# Tuning a nanobody against a PLAT domain

The surface this nanobody covers is a patch of neighbouring β-strands, bordered by a charged loop, on the PLAT domain of human inactive pancreatic lipase-related protein 1. All structures here are computed, and every shift in binding is a prediction, not a measurement.

Target sequence: WRYGVSITLSGRTATGQIKVALFGNKGNTHQYSIFRGILKPGSTHSYEFDAKLDVGTIEKVKFLWNNNVINPTLPKVGATKITVQKGEEKTVYNFCSEDTVREDTLLTLTPC

Starting nanobody, numbered sequentially along its chain: EVQLLESGGGEVQPGGSLRLSCAASGFTFSLAIMSWYRQAPGKQREWVSVIDFLGNTDYAESVKGRFTISRDNAKNTLYLQMSSLRAEDTAVYYCARSRSSNPEEPPLSWGQGTLVTVKP

Folding the sequences together gives this model.
């Protein structure tokens, strides 16, 4: 099942990768790495992936970020908006959050 | 079968403009992440620009402010409007279907390319 994802970042600038998992009424996906590099607030990153299952109606998205380097400043990164496109459908699912998280901490985005 | 067919290349004077087109078929164009790449003689192919399924765009620093990527989903066509052209913009330009807006990720499919030559 093909999913397209577009993520708009928030919080502080960091270096690392961002990952998302989709949660639906029929199941959840694994975490997918969407982007690796410099995580700038306001930047948008897009990725297509193939999941092994149809999650059905997408109810929430979980976001996290991490790096492989100990960072003494402990920046927080988040996503103001994650938009999901499902398969060949024209349905667009929007998810929002005003929160930011430290590395390896899950952020849940809910429908907006 | 995915097909990407570029057109609009040619010769132009420095400071001039060209618009490249890419006719796409074999996939749902409106849902795709689409990109432009270029390859100058004797050089590696380099990323130029990307547009996602929401219309978000990004550009290589060397072309930012001079090039504009756009798409017409009704016509299954990707565009690159190039202005203020310079000699270093001389290259074969490739339309690509991408998995990611990240330029470090290789595209899924390539077009045949169209040559742009900027001559003094």
């Amino acid at each position: 099942w093909r999913y397209g994802v577009s993520i708009t970042l928030s919080g502080r600038t960091a270096t690392g990768q961002i990952k998302v998992a989709l949660f639906g009424n029929k199941g959840n996906t694994h975490q997918y790495s969407i982007f690796r590099g410099i995580l700038k607030p306001g930047s948008t990153h897009s990725y297509e992936f193939d999941a092994k299952l149809d999650v059905g109606t997408i109810e929430k998205v979980k976001f996290l970020w991490n790096n492989n380097v100990i960072n003494p400043t402990l920046p927080k990164v988040g996503a103001t908006k994650i938009t999901v496109q499902k398969g060949e459908e024209k349905t667009v699912y929007n998810f929002c959050s005003e929160d930011t998280v430290r590395e390896d901490t899950l952020l849940t985005l809910t429908p907006c | 079968e995915v097909q990407l067919l570029e057109s609009g290349g040619g010769e132009v004077q420095p400071g001039g403009s060209l618009r490249l087109s890419c006719a796409a078929s074999g996939f749902t164009f409106s849902l795709a992440i689409m990109s432009w790449y270029r390859q100058a003689p004797g050089k590696q192919r380099e990323w130029v620009s990307v547009i996602d399924f929401l219309g978000n765009t990004d550009y290589a620093e060397s072309v930012k402010g001079r090039f504009t990527i756009s798409r017409d989903n009704a016509k299954n066509t990707l565009y690159l409007q190039m202005s203020s052209l310079r000699a270093e913009d001389t290259a074969v330009y490739y339309c690509a279907r991408s998995r990611s807006s990240n330029p470090e990720e290789p595209p899924l499919s390539w077009g045949q390319g169209t040559l742009v030559t900027v001559k003094p």

The binder's three recognition loops share the patch. CDR1 reaches target Gln85 and Glu88, CDR2 covers the strands around target Ser6, and CDR3 runs beside target Ser46 to Glu48. Each candidate is made from, and compared with, the best design so far, called the template.

## The CDR3 strand and the interface rim

S30T and S101T each add a methyl group. Binder Ser30 has no stable target contact, while Ser101 pairs its backbone with target Ser46. Which binds more strongly, this candidate or the template?

Neither; they look equivalent in the prediction, so the template stays. Thr101 keeps the backbone pairing, and Thr30 only grazes target Gln85. Both methyls seem to be tolerated.

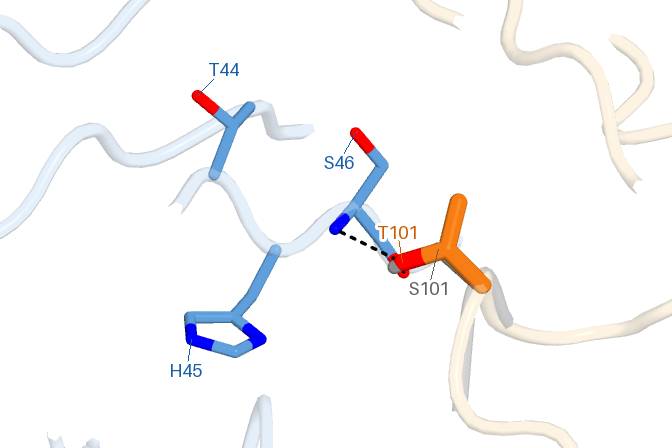
S101T beside target Thr44, His45 and Ser46, with the old side chain gray, the new one orange and target residues blue. The close-ups each come from a single predicted structure, whose polar contacts are dashed; the description keeps to bonds found in a majority of the models.

Binder Arg97 forms a salt bridge with target Glu48 but lies near the similarly charged target Arg2. Would R97T bind better or worse than the template?

Worse, by prediction, and arginine stays. The candidate cannot be placed reliably on the target, so its contacts are unknown. Losing the long, charged side chain may cost more than relieving the repulsion gains.

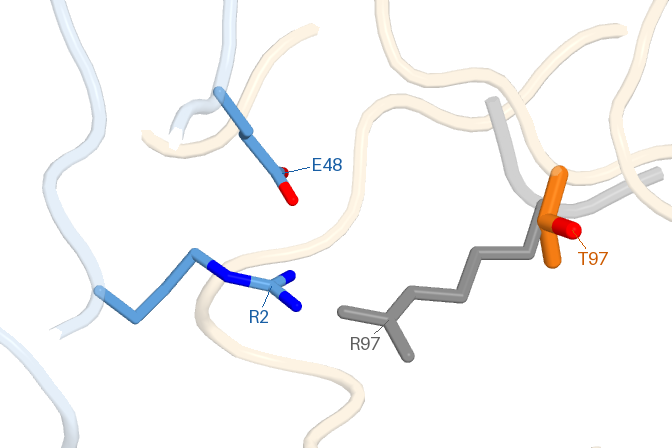
R97T with target Arg2 and Glu48.

S30T now comes with D58N, which removes a negative charge from CDR2. Neither original residue touches the target consistently. Is this candidate predicted to be the better binder?

Yes, and it becomes the template, carrying both mutations. Thr30 brushes target Gln85, while Asn58 finds no lasting partner. Nearby, binder Leu31 trades target Glu88 for Glu48, and binder Thr28 and Phe53 settle against target Glu88 and Ser6, respectively. Subtle repacking or the altered charge could be responsible, but this comparison cannot separate the mutations.

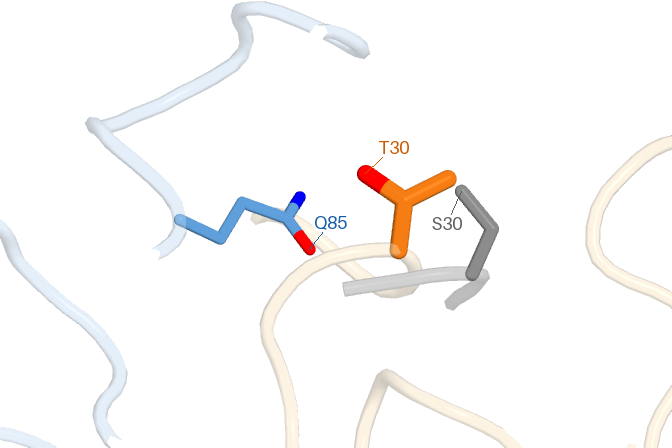
S30T with target Gln85.

Binder Asn102 rests against target Phe35. What would you expect from N102L, which offers that ring a hydrophobic neighbour?

Expect much weaker binding; the mutation is dropped. No dependable pose emerges, so contacts cannot explain the loss. Asparagine readily adopts turn conformations and may support a loop shape that leucine cannot.

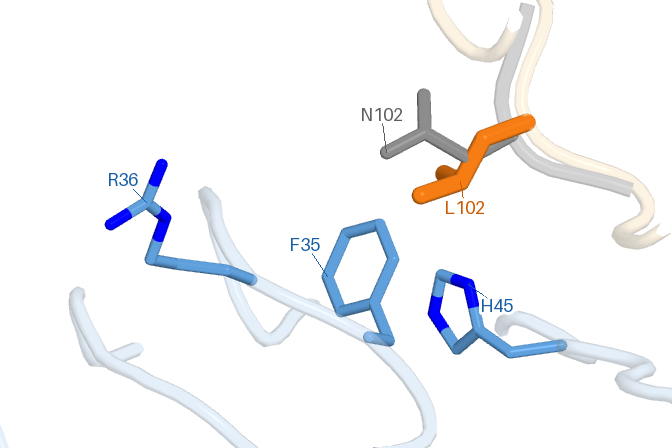
N102L with target Phe35, Arg36 and His45.

Binder Arg99 lies against target Tyr47 and hydrogen-bonds to the backbone of target Glu48. Rank R99N against the template: which binds more strongly?

They are predicted to be about equal, so Arg99 remains. Asn99 keeps the backbone-to-backbone bond but gives up Tyr47, suggesting that the main chain does much of the work here. Binder Arg97 also loses its salt bridge, while Thr30 gains contact with target Lys90. That bridge alone may therefore not explain the value of Arg97.

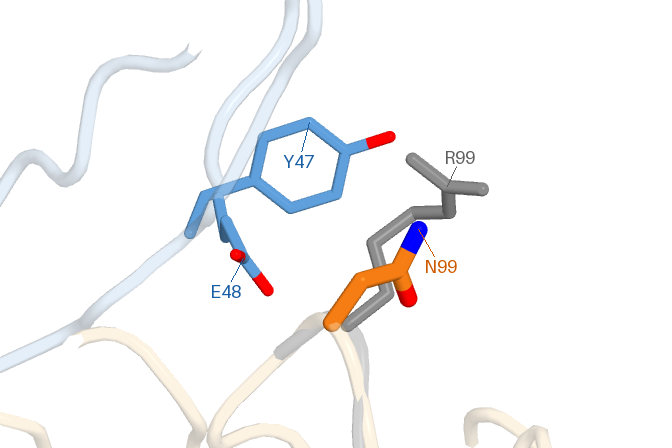
R99N with target Tyr47 and Glu48.

Binder Ser100 sits against target Tyr47, which binder Glu105 only skims. Would S100D with E105N, which moves a negative charge along CDR3, bind better or worse?

Far worse, in the prediction, and neither mutation is kept. The modelled placement is too uncertain to read. A carboxylate pressed against the target strand might be costly to strip of water, but either mutation could be at fault.

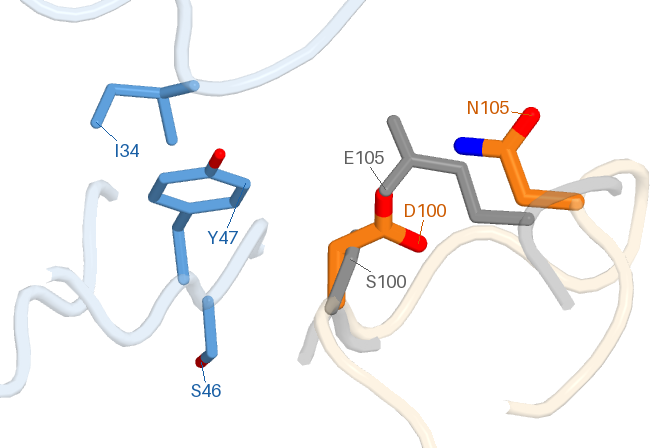
S100D and E105N with target Ile34, Ser46 and Tyr47.

S101T returns alone, on the template containing Thr30 and Asn58. Binder Ser101 still pairs with target Ser46. Is threonine predicted to make the better binder here?

Yes, slightly, and Thr101 joins the template. Its contacts match those of serine, and binder Phe53 loses its touch on target Ser6, so the contacts do not explain the gain. Threonine's preference for β-strands may steady the pairing, though any effect is small and was not evident in the earlier double mutation.

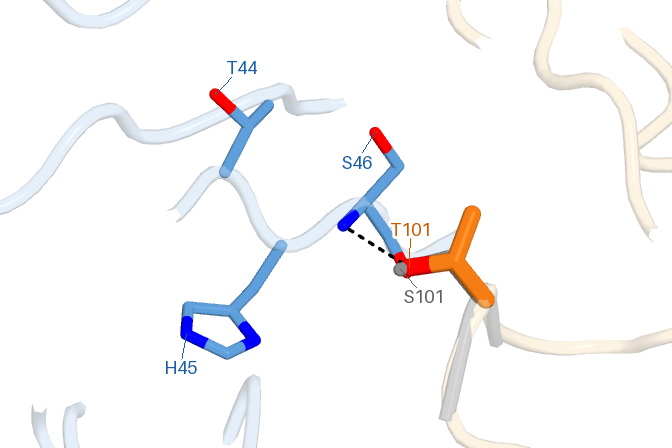
S101T with target Thr44, His45 and Ser46.

## CDR1 beside target Gln85

Binder Leu31 nestles among target Arg2, Tyr3, Glu48 and Gln85. What would you expect from the more flexible side chain of L31M?

Expect roughly unchanged binding, which leaves the template as it is. Met31 exchanges target Glu48 for Gly87. The backbone of binder Thr30 gains a hydrogen bond to target Gln85, but binder Thr28 lets go of target Glu88. The gains and losses plausibly cancel.

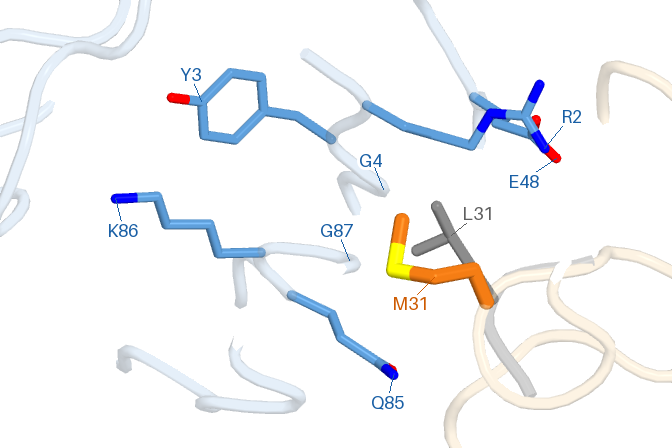
L31M with target Arg2, Tyr3, Glu48, Gln85 and Gly87.

## CDR3 beside target Tyr47

S100F puts an aromatic ring where binder Ser100 meets target Tyr47. Which binds more strongly, the candidate or the template?

The template, according to the prediction, so serine stays. Phe100 touches both Ile34 and Tyr47 on the target, and binder Asn102 gains a hydrogen bond to the backbone of target Arg36, while binder Leu31 loses target Glu48. Extra contacts need not mean a better fit: accommodating the ring may strain the loop.

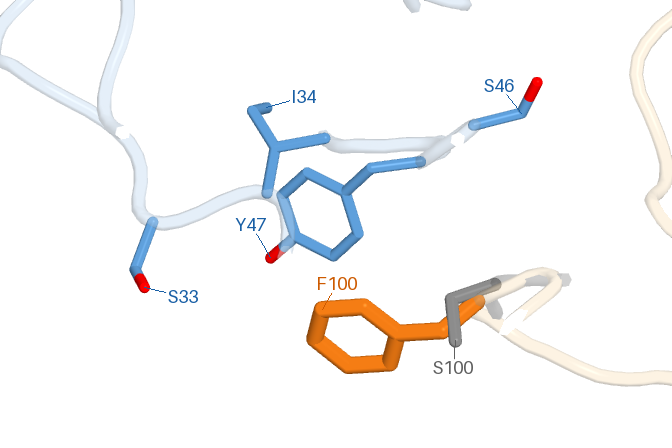
S100F with target Ser33, Ile34, Ser46 and Tyr47.

S100Y replaces the same serine beside target Tyr47 with a ring bearing a hydroxyl. Would it bind better or worse than the template?

It is predicted to bind far worse and is set aside. Tyr100 also reaches target Ile34 and Tyr47, with no hydrogen bond to the target. Bulk is again a likely problem, although the contacts do not show why tyrosine costs more than phenylalanine.

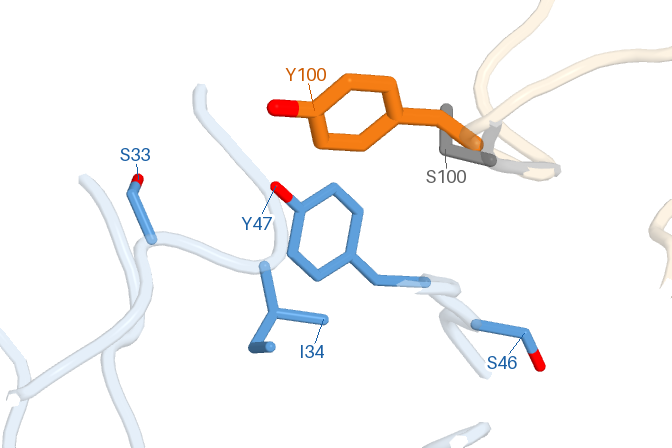
S100Y with target Ser33, Ile34, Ser46 and Tyr47.

S100V gives target Tyr47 a compact hydrophobic neighbour in place of the binder's serine. Is this predicted to be the better binder?

No, it is predicted to be far worse, and Ser100 is retained. There is no trustworthy pose to inspect. Since even valine fares poorly, the position probably needs serine's small size, its hydroxyl, or both.

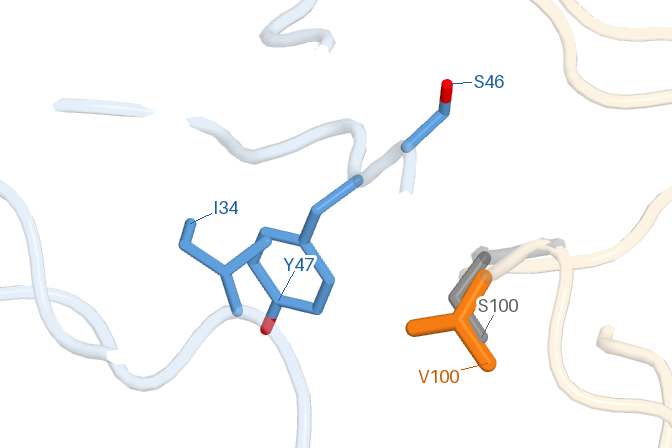
S100V with target Ile34, Ser46 and Tyr47.

## The charged loop and the paired strand

Binder Leu31 contacts target Arg2, Tyr3, Glu48 and Gln85 with a side chain that cannot form hydrogen bonds. What would you expect from L31Y?

Expect stronger binding; this candidate becomes the template. Tyr31 lies against target Gln85 and Glu88 and hydrogen-bonds to the backbone of target Glu88 and Glu89, while its own backbone bonds to target Arg2. A rigid ring with a polar tip probably suits this loop because it supplies bonds that neither leucine nor methionine can.

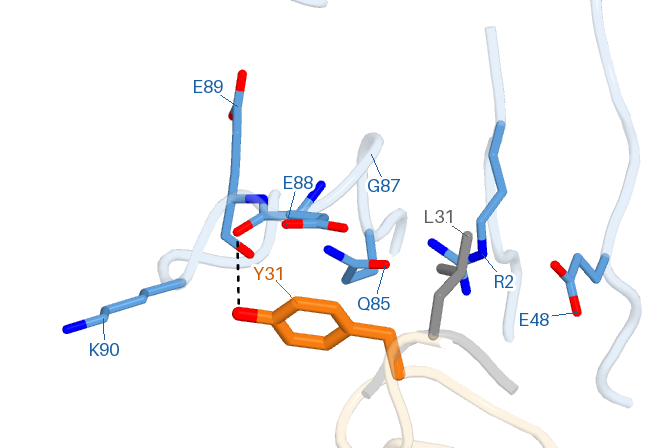
L31Y with target Arg2, Gln85, Glu88 and Glu89.

Binder Arg99 still leans on target Tyr47 and pairs its backbone with target Glu48. Rank R99I against the template: which binds more strongly?

The template is predicted to, and it stays. Ile99 preserves both interactions, and a few new ones appear elsewhere, so the contacts leave the loss unexplained. Given that asparagine is tolerated, the position may prefer a polar side chain to a branched hydrophobic one.

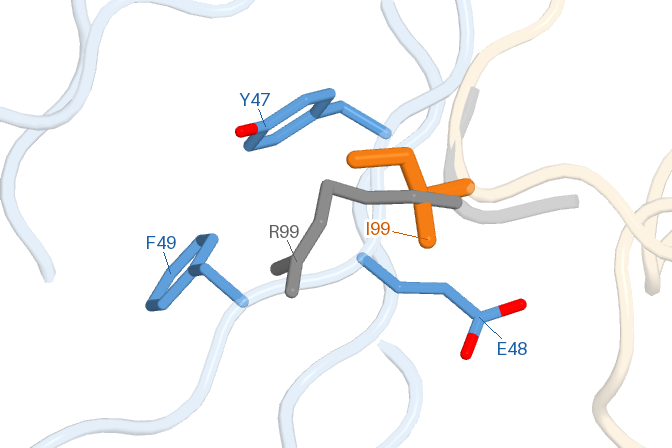
R99I with target Tyr47, Glu48 and Phe49.

Binder Thr28 hydrogen-bonds to target Glu88. Binder Ser100 touches target Tyr47 and, in this template, bonds to the backbone of target Ser46. Would T28S with S100K bind better or worse?

Far worse, as computed, and both mutations are discarded. Ser28 keeps its hold on Glu88. Lys100 loses the Ser46 bond, bonding instead to the backbone of target Ser33 and lying along target Ile34 and Tyr47. The other results at position 100 make lysine the likelier cause, though this pair does not isolate it.

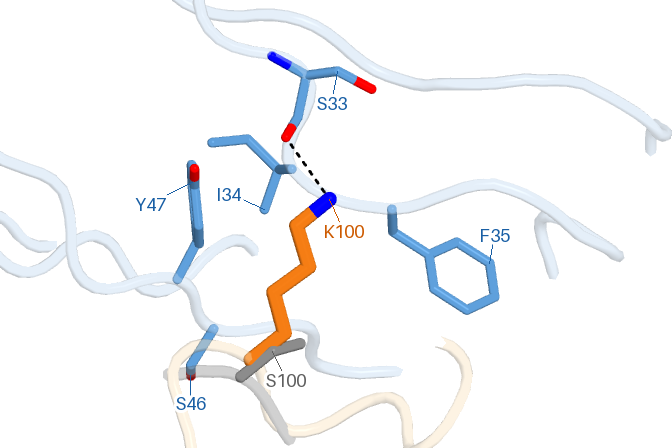
S100K with target Ser33, Ile34, Ser46 and Tyr47.

T28K places a positive charge where binder Thr28 touches and hydrogen-bonds to target Glu88. Is this candidate predicted to bind better?

No, it is predicted to be worse, so threonine stays. Lys28 does form a salt bridge with Glu88 in place of the hydrogen bond. Such a pairing, competing with water, may not repay the cost of holding a long, flexible side chain still.

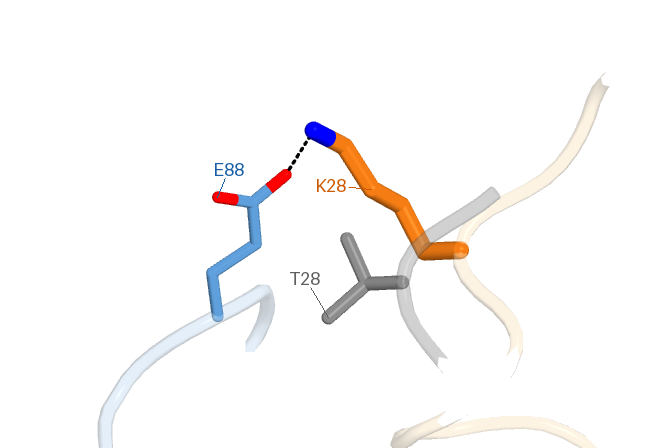
T28K with target Glu88.

## The whole interface

The best design carries S30T, L31Y, D58N and S101T. It is predicted to bind far better than the starting nanobody, with moderate confidence in the modelled interface.

Final sequence: EVQLLESGGGEVQPGGSLRLSCAASGFTFTYAIMSWYRQAPGKQREWVSVIDFLGNTNYAESVKGRFTISRDNAKNTLYLQMSSLRAEDTAVYYCARSRSTNPEEPPLSWGQGTLVTVKP

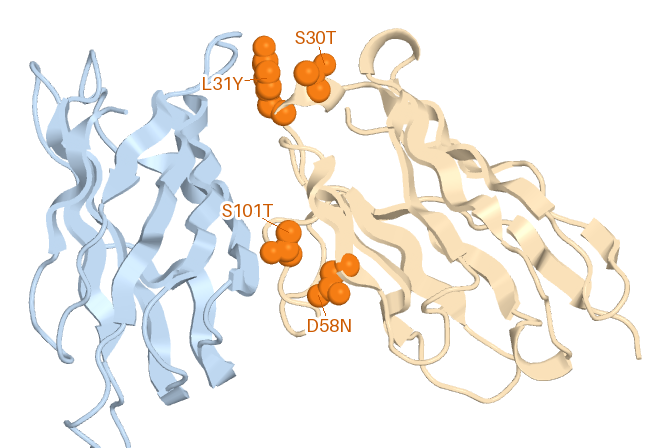
The final complex, with the target pale blue, the binder pale orange and the side chains that differ from the start as orange spheres.

The predictions favor a binder whose CDR3 backbone, at positions 99 and 101, pairs with target Glu48 and Ser46. Along that stretch they prefer arginine at 97, a polar residue at 99, a small serine at 100, threonine by a narrow margin at 101, and asparagine at 102. In CDR1 they favor Thr28 to bond with target Glu88, and Tyr31 to combine packing with hydrogen bonds to the target loop's backbone. Binder Ile33, Asp52, Phe53 and Leu54 complete the interface, though no candidate tests them.

The predictions argue against larger side chains at 100, hydrophobic replacements at 99 or 102, threonine at 97 and lysine at 28. On this surface, a nearby aromatic ring or opposite charge is not reason enough to mutate a polar residue that already fits.